# Fitting an antibody to a Paenibacillus NUDIX protein

How can an antibody grip a surface where greasy side chains lie among charges and small polar groups? Covering nonpolar atoms usually pays, but every polar group stripped of water needs a new partner. This site, on a NUDIX domain-containing protein from Paenibacillus, poses that problem across helices, strands and loops.

Target sequence: MTTKEVNILEVRQMTAAYLFHGSRVLLIRKEKSQLHGEPFWSGLGGHMEAEELNHPQATCFREIQEESGLTDEDITGLELKYVLLRIKEREIRQQFVYMGFTDRTDAVPSDEGELDWIEVSELMELPMSAINRFMLEHYLLSPNREGITVGTITTDLEGNPCMQWAELKDPGRF

Starting antibody Fv: VH: EVQLVESGGGLVQPGGSLRLSCAASGFTLSSYEIHWVRQAPGKGLEWVAATFVDGGSKTYADSVKGRFTISADTSKNTAYLQMNSLRAEDTAVYYCAREQPRVPFYFTYWGQGTLVTVSS VL: DIQMTQSPSSLSASVGDRVTITCRASQSVYALLAWYQQKPGKAPKLLIYSADNLLSGVPSRFSGSRSGTDFTLTISSLQPEDFATYYCQQVYSKRTFGQGTKVEIK

Predicted complex (target, then binder):
């Protein structure tokens, strides 16, 4: 008699939005969680609900509104720019990253963290996840790149994190 | 129609003070970063200062820090540059500028400029 | 402040010539660099943003490129209306301009 152990990783799908106004980007500082770490900065966003899995843009707008009070009428040029993949602990994390603009600077904080407008020149010094930092650096090197970039964080032979980038060839399928 | 109109330039003695105004029309000032850029006669462009009007954040070039103060009055849709302890090297045409929505960071709208002359 | 070293300070060229202007940033500014054109007595006009993107309405003879901290503006075939002064500007922090390059008729 044989028993088969199934090693199943959960998939966590998320959205994140980086909203610009002038030379600044709206970020949220989240408190450390039971998953550990210090407070960290990220774009606006969160988990996709099960019924949202085919609708990342709608999820992105919902999360923006929940975290900042900004609505789709306040946001212009919201475009999917990155799909990021990582394994963290026992989860596959897929993040749909949107970039956009807003003229409203009076966003209303949520109970998930504090909102602040961050100078682009300060981004690389903020505590944030490595995959998001790699993505922001990639974005700043070509901010007007058309299409969607897929990023997978990997580990080199010495154990250091690195990114693998690829162009999404069929972007109209989202 | 977006317009920026500078005013308040003139002749002032070294050590004096002057306040420049940038009156905005066709857009709400509080929704944009407003910048001051100057150009000495026959010379190049020099960025001077910026304000993120609703965020309250202000930045200055090292050459003017401590002497110039940028501000805004949203009720008048007008930005200001208060210039104190003026020096001869502050002689320039002063422009205000802002970006447009899909091209952030870059100055697509400029005023006509106002001349400041610092001499005794 | 980030220094932008622009060269040459001036050049003479004929209609039809290929013109190249360079800027070097004192530190990384990523691709956050603009090129402006200014004619005497006028405010500057934006030509190129994000190092290599043409603003709508700018003729295709203008192009920009980046290699690390070195940036280049190229005019492939100079026209009479292109005699002007050109400025680079980094927009990563505090919007620093280069010294300018005056393009004159030979």
């Amino acid at each position: 008699m044989t028993t088969k152990e199934v090693n199943i990783l959960e998939v966590r799908q998320m959205t994140a939005a980086y909203l610009f106004h002038g030379s600044r980007v709206l970020l949220i500082r989240k408190e450390k969680s039971q998953l550990h770490g210090e407070p960290f900065w990220s774009g606006l966003g969160g988990h996709m609900e099960a019924e949202e899995l085919n609708h990342p843009q709608a999820t992105c707008f919902r999360e923006i509104q929940e975290e900042s009070g900004l609505t789709d009428e306040d946001i212009t040029g919201l475009e999917l720019k990155y799909v990021l993949l990582r394994i963290k602990e026992r989860e596959i994390r897929q993040q749909f990253v949107y970039m956009g603009f807003t003229d409203r600077t009076d966003a209303v904080p949520s109970d998930e963290g504090e909102l602040d407008w961050i100078e682009v020149s300060e981004l690389m010094e903020l505590p944030m996840s490595a995959i998001n930092r790699f993505m922001l650096e990639h974005y700043l090197l070509s901010p007007n790149r058309e299409g969607i970039t897929v990023g997978t964080i990997t580990t080199d032979l010495e154990g250091n994190p690195c990114m693998q980038w690829a162009e999404l060839k069929d972007p109209g399928r989202f | 129609e977006v317009q920026l109109v500078e005013s308040g330039g003139g002749l002032v003695q070294p050590g004096g003070s002057l306040r420049l105004s940038c009156a905005a029309s066709g857009f709400t000032l509080s929704s944009y970063e407003i910048h001051w850029v100057r150009q000495a006669p026959g010379k190049g462009l020099e960025w001077v200062a910026a304000t993120f009007v609703d965020g309250g954040s202000k930045t200055y070039a090292d050459s003017v820090k401590g002497r110039f103060t940028i501000s805004a009055d949203t009720s008048k849709n007008t930005a200001y540059l208060q210039m104190n302890s003026l020096r001869a090297e502050d002689t320039a045409v002063y422009y205000c500028a802002r970006e447009q929505p899909r091209v952030p960071f870059y100055f697509t709208y400029w005023g006509q400029g106002t001349l400041v002359t610092v001499s005794s | 402040d980030i220094q932008m070293t622009q060269s040459p300070s001036s050049l003479s060229a004929s209609v039809g010539d290929r013109v190249t202007i360079t800027c070097r940033a004192s530190q990384s500014v990523y691709a956050l660099l603009a090129w402006y054109q200014q004619k005497p007595g006028k405010a500057p006009k934006l030509l190129i943003y994000s190092a290599d993107n043409l603003l709508s309405g700018v003729p295709s003879r203008f192009s920009g490129s980046r290699s690390g901290t070195d940036f280049t503006l190229t005019i492939s075939s100079l026209q009479p209306e292109d005699f002007a002064t050109y400025y680079c500007q980094q927009v990563y922090s505090k919007r620093t301009f280069g010294q300018g390059t005056k393009v004159e008729i030979k």

All structures here, and every gain, loss or tie, are computational estimates rather than measurements. Antibody residues carry VH or VL and are numbered sequentially along each chain; residues without a chain label belong to the target. Each round is compared with the baseline, the best design so far.

## Round 1: VH F52H + VL Y30D

VH F52 packs against target H21, R24, T105 and W117, while VL Y30 lies on E137, L140 and L141. What happens when both become more polar?

Prediction: The effect is strongly negative, and no reliable binding pose emerges. Both changes sacrifice nonpolar surface, and aspartate may repel E137, but their contributions cannot be separated.

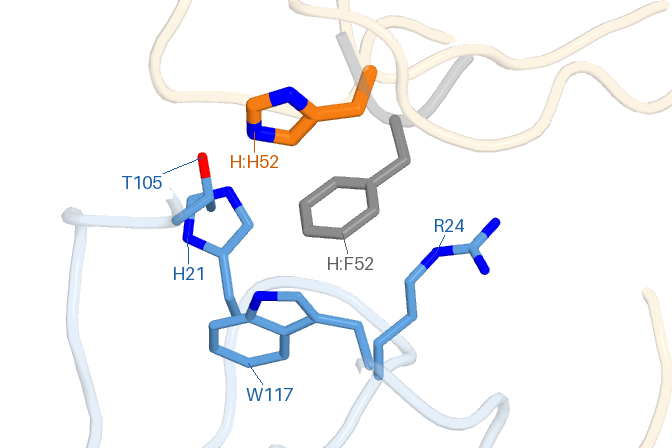
VH F52H, laid onto the baseline pose near H21, R24, T105 and W117, with the old side chain gray, the new one orange and target residues blue. Here and below, any dashes link polar atoms that lie close in one sampled model; some don't hold up in repeat predictions, and the text doesn't count them.

## Round 2: VH P101A + VH R102V

In CDR-H3, VH P101 grazes target F101 and VH R102 grazes G77. How do small nonpolar replacements fare?

Prediction: The ranking is essentially unchanged, so the baseline stays. Both new residues only brush target F101, suggesting that little is lost or gained.

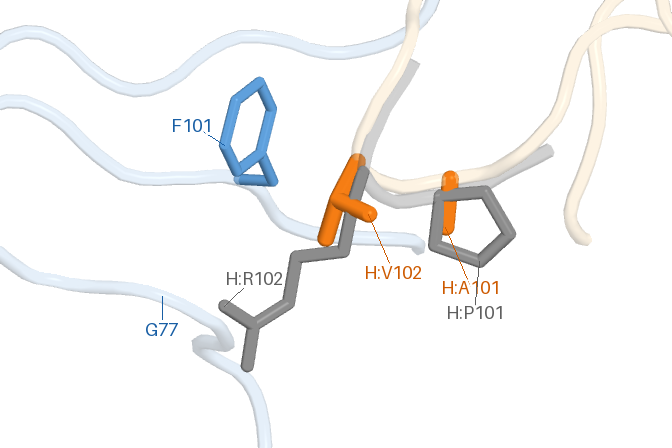
VH P101A and VH R102V beside target G77 and F101.

## Round 3: VH F105K + VL N53K

VH F105 nestles against target F20, G22, S23 and V120, and VL N53 rests on N144. How does lysine suit these spots?

Prediction: The pair ranks far lower, with no dependable pose. Putting a charge into the largely nonpolar surroundings of VH F105 is a plausible cause, though VL N53K may contribute.

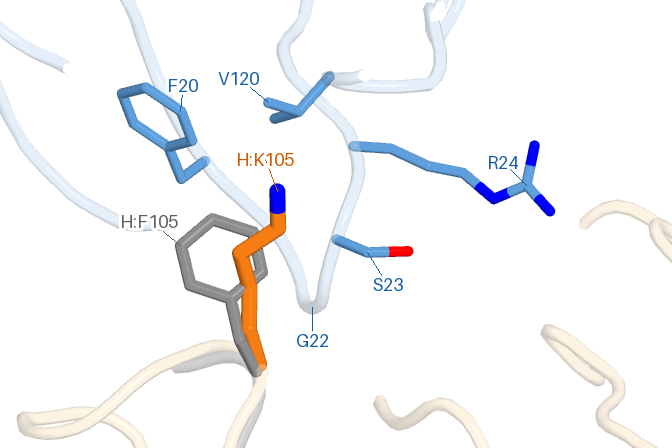
VH F105K, laid onto the baseline pose near target F20, G22, S23, R24 and V120.

## Round 4: VH S31N

VH S31, in CDR-H1, hydrogen-bonds through its backbone to target H21. Does a larger polar side chain matter?

Prediction: The effect is neutral, and serine stays. Asparagine keeps the bond and adds packing on D103. A backbone bond needs no particular side chain, which probably explains the tolerance.

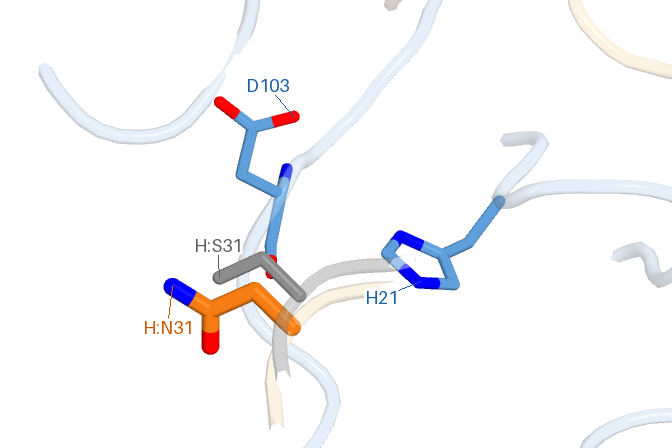
VH S31N with target H21 and D103.

## Round 5: VH E33R + VH P101E

VH E33 hydrogen-bonds to target S23 and forms a salt bridge with R24, but also sits near the like-charged E119. VH P101 grazes target F101. What does rearranging the charges do?

Prediction: The modelled interface deteriorates severely, leaving no trustworthy pose. Arginine would face R24 with a like charge, and glutamate would sit by an aromatic ring; either could be responsible.

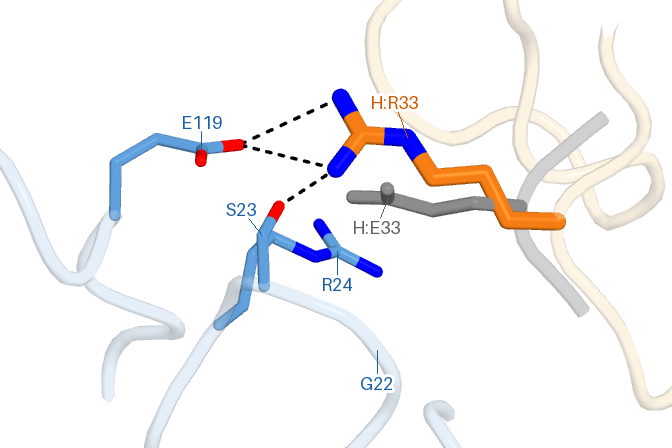
VH E33R with target G22, S23, R24 and E119.

## Round 6: VL Y30R

VL Y30, in CDR-L1, covers target E137, L140 and L141 on a helix. Arginine could pair with the glutamate, while tyrosine offers the leucines a ring. Which counts for more?

Prediction: This single change is predicted to impair binding greatly, and no convincing pose is found. The ring's broad face seems worth more than a possible salt bridge.

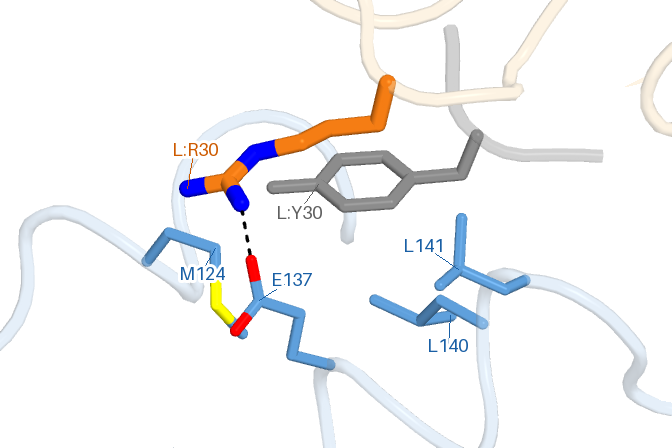
VL Y30R with target M124, E137, L140 and L141.

## Round 7: VH P101I + VL Y92F

VH P101 lies at the edge of target F101, and VL Y92, in CDR-L3, packs on V120 and S121. What follows from making both more hydrophobic?

Prediction: The effect is positive, and both changes enter the baseline. VH I101 packs on target F101 and D103, while VL F92 keeps tyrosine's partners. VH E33 gains contacts with G22 and the S23 backbone, and VH R102 with T76. Isoleucine may fill space that proline and alanine leave open, though this round does not isolate it.

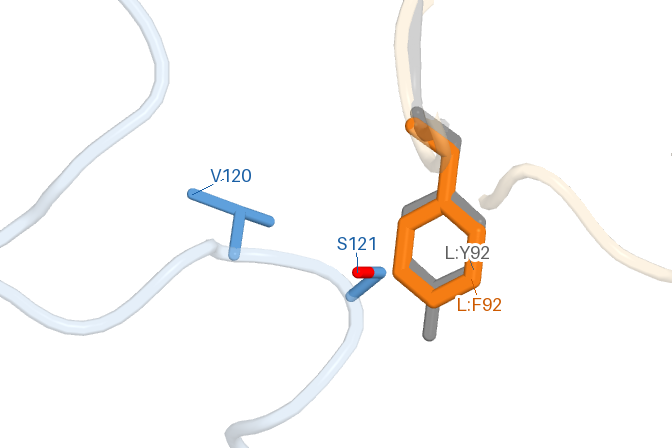
VL Y92F with target V120 and S121.

## Round 8: VH D54N + VL N53S

VH D54 hydrogen-bonds to target T105, and VL N53 packs against N144. How does the site respond to one lost charge and one shorter side chain?

Prediction: The pair ranks higher and becomes the baseline. VL S53 hydrogen-bonds to N144, although VH N54 only skims T105 and VH I101 loses its packing on target F101. The new bond may help, as may shedding a charge that is costly to dehydrate, but the contacts do not settle it.

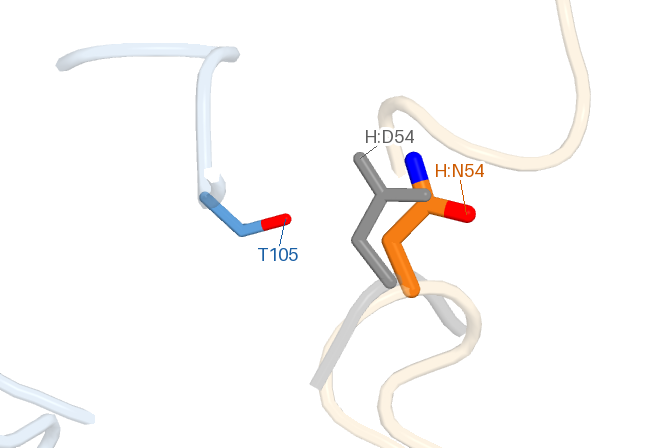
VH D54N with target T105.

## Round 9: VH Y32W + VH E33T

VH Y32 lightly touches target H21. VH E33 packs on G22 and S23 and hydrogen-bonds to S23, still near E119. What comes of a larger ring beside a small neutral residue?

Prediction: The modelled interface deteriorates, and neither change is kept. VH W32 packs on H21 and D103, VH T33 hydrogen-bonds to R24, and VH I101 reaches target T76 and T102. These additions may not repay the loss of glutamate's contacts and its charge near R24, or tryptophan may itself fit poorly.

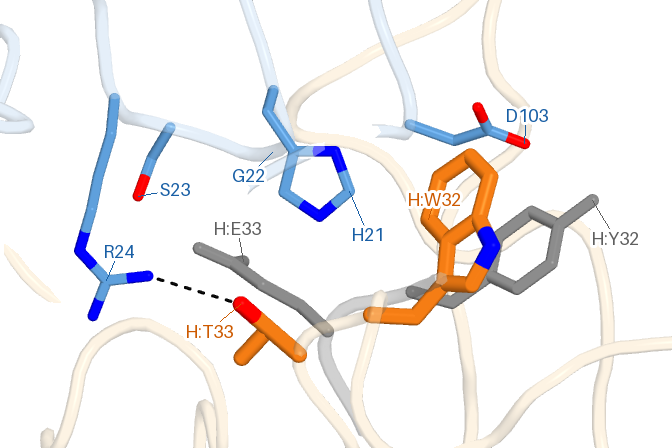
VH Y32W and VH E33T with target H21, G22, S23, R24 and D103.

## Round 10: VL Y30M + VL Y49H

VL Y30 rests on target E137, L140 and L141, while the framework residue VL Y49 now just brushes N144. How do methionine and histidine compare with these tyrosines?

Prediction: The effect is sharply negative, with no credible pose. Flexible methionine may be a poor substitute for a flat ring, although histidine could share the blame.

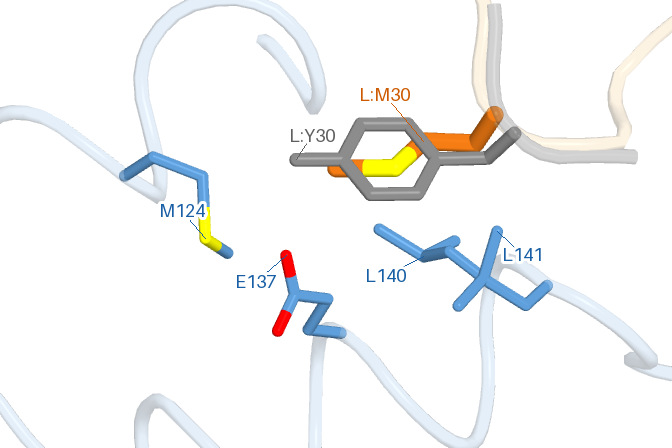
VL Y30M with target M124, E137, L140 and L141.

## Round 11: VH G55L

VH G55, in CDR-H2, has no lasting contact with the target. What does adding a side chain do?

Prediction: Leucine is predicted to improve binding and joins the baseline. It packs on R24 and W117, probably sheltering arginine's hydrocarbon stem and tryptophan's ring from water. VH Y32 gains packing on D103 and VH I101 on target T102, while VH E33 loses its G22 contact and its bonds to S23.

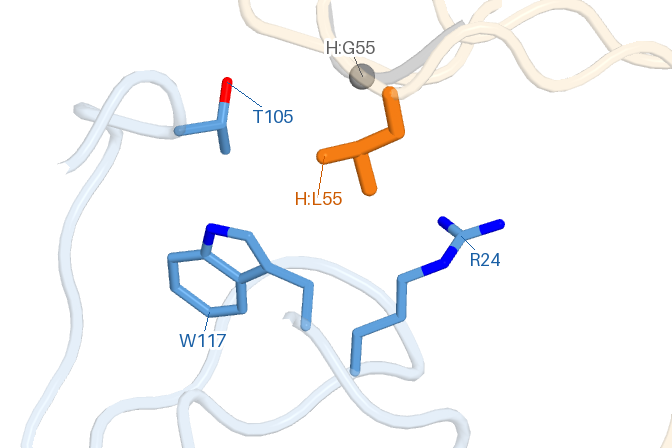
VH G55L with target R24, T105 and W117.

## Round 12: VH Y32F + VH P104L

VH Y32 now packs on target H21 and D103 and hydrogen-bonds to D103. VH P104 sits against G22 and F101. How do greasier replacements fare here?

Prediction: The variant ranks lower and is set aside. VH F32, lacking the hydroxyl, retains only H21, which VH I101 also reaches. VH L104 packs on target F20 and F101, while VH F105 loses F20 and its backbone bond to G22. Leucine may crowd its neighbor, and the lost D103 bond may add to the cost.

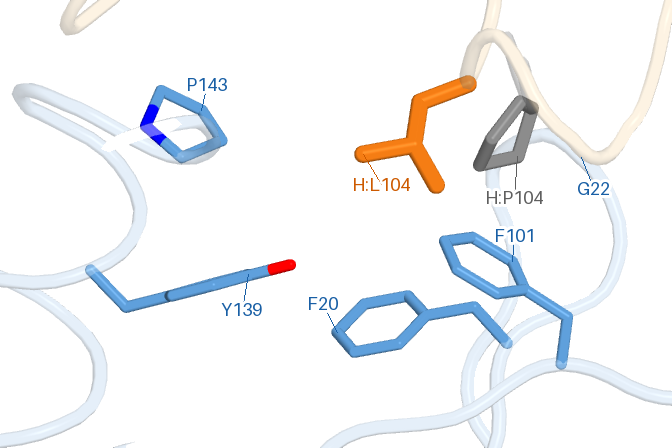
VH P104L with target F20, G22, F101, Y139 and P143.

## Round 13: VH S57G + VL Y30L

VH S57 makes only glancing contact with target R24, and VL Y30 packs on L140 and L141. What happens with glycine and leucine in their places?

Prediction: The effect is strongly negative, so the baseline stands. VL L30 still meets both leucines and VH G57 still grazes R24. CDR-H2 gains contacts with T105 and R24, but VH Y32 loses packing on D103 and VH F105 its bond to G22. These shifts hardly explain so large a drop, though it fits a preference for tyrosine at VL 30.

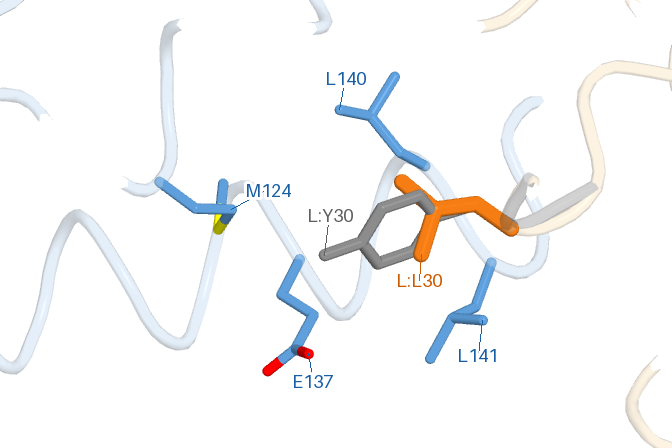
VL Y30L with target M124, E137, L140 and L141.

## Round 14: VH S57R + VH R102K

VH S57 skims target R24, while VH R102 lightly touches T76, G77 and F101. What does an extra positive charge do, alongside a conservative swap?

Prediction: The design ranks about level, and the baseline remains. VH R57 forms a salt bridge with D116 but also approaches R24, so attraction and repulsion may cancel. VH K102 packs on T76.

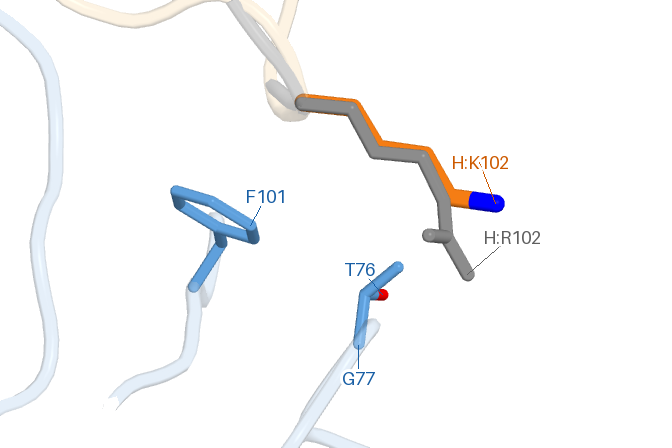
VH R102K with target T76, G77 and F101.

## Round 15: VH L55Y + VL Y49D

VH L55 packs on target R24 and W117, and VL Y49 brushes N144. What results from gaining a ring at one spot and trading one for an acid at the other?

Prediction: The pair is predicted to impair binding and is dropped. VH Y55 keeps leucine's partners and hydrogen-bonds to the W117 backbone, while VL D49 bonds to N144. However, VH Y32 loses packing on D103, VH I101 on target T102, and VH F105 its bond to G22. The new bonds may come at the expense of the central fit.

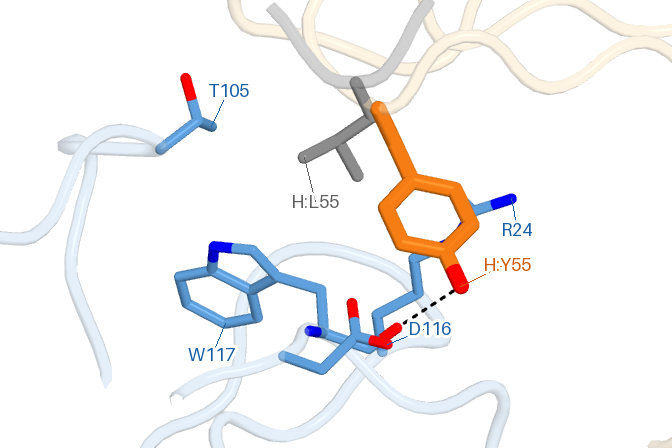
VH L55Y with target R24, T105, D116 and W117.

## Round 16: VH S31N + VL F92Y

VH S31 now makes backbone hydrogen bonds to target H21 and T105, and VL F92 packs on V120 and S121. How do asparagine and a restored hydroxyl affect them?

Prediction: The effect is neutral, leaving the baseline in place. Both residues keep their contacts. The hydroxyl seems unimportant, which indirectly points to VH P101I as the useful change in round 7.

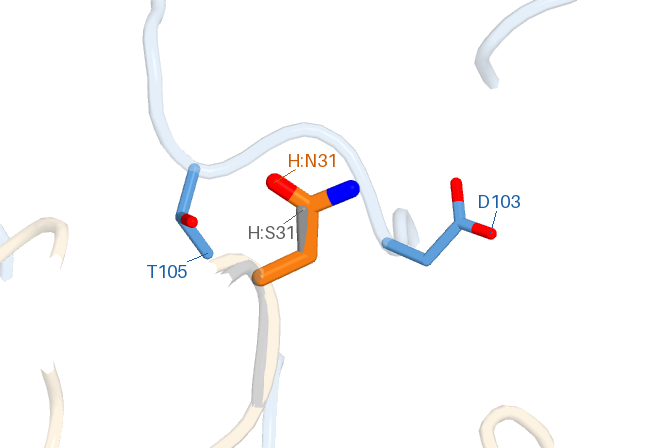
VH S31N with target D103 and T105.

## What this target wants from a binder

The best design comes from round 11 and carries VH D54N + VH G55L + VH P101I + VL N53S + VL Y92F. It ranks far higher than the start, with a confidently modelled interface.

Final antibody Fv: VH: EVQLVESGGGLVQPGGSLRLSCAASGFTLSSYEIHWVRQAPGKGLEWVAATFVNLGSKTYADSVKGRFTISADTSKNTAYLQMNSLRAEDTAVYYCAREQIRVPFYFTYWGQGTLVTVSS VL: DIQMTQSPSSLSASVGDRVTITCRASQSVYALLAWYQQKPGKAPKLLIYSADSLLSGVPSRFSGSRSGTDFTLTISSLQPEDFATYYCQQVFSKRTFGQGTKVEIK

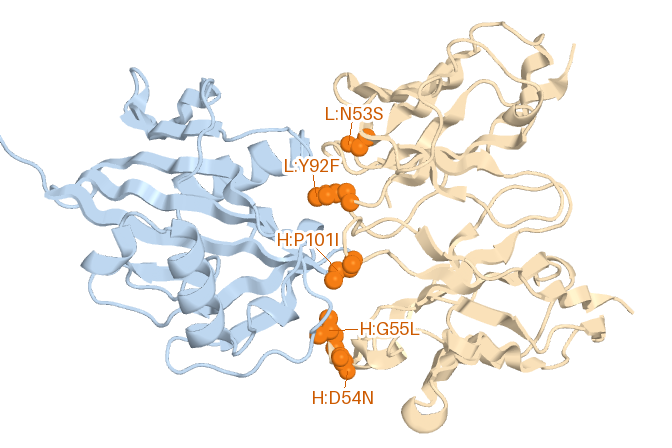
The final complex, with the target pale blue, the antibody pale orange and side chains that differ from the start as orange spheres.

The predictions favor aromatic anchors: VL Y30 on target L140 and L141, VH F105 against F20 and V120, and VH F52 against H21 and R24. Only VL Y30 is changed on its own, so the other two are less certain. Either phenylalanine or tyrosine serves at VL 92.

They also favor aliphatic packing from VH L55 on R24 and W117, the one gain traced to a single change, and probably from VH I101 on target F101. The preferred design keeps VH P104 beside G22, and its polar groups have partners: VH E33 with R24, VH Y32 with D103, VH N54 with T105, and VL S50 and VL S53 with N144. VH 31 and VH 102 appear tolerant.

The predictions argue against charges at the aromatic anchors, aliphatic substitutes for VL Y30, and giving up the acid at VH 33. New contacts at the rim seem a poor trade when the fit around target G22 and D103 loosens.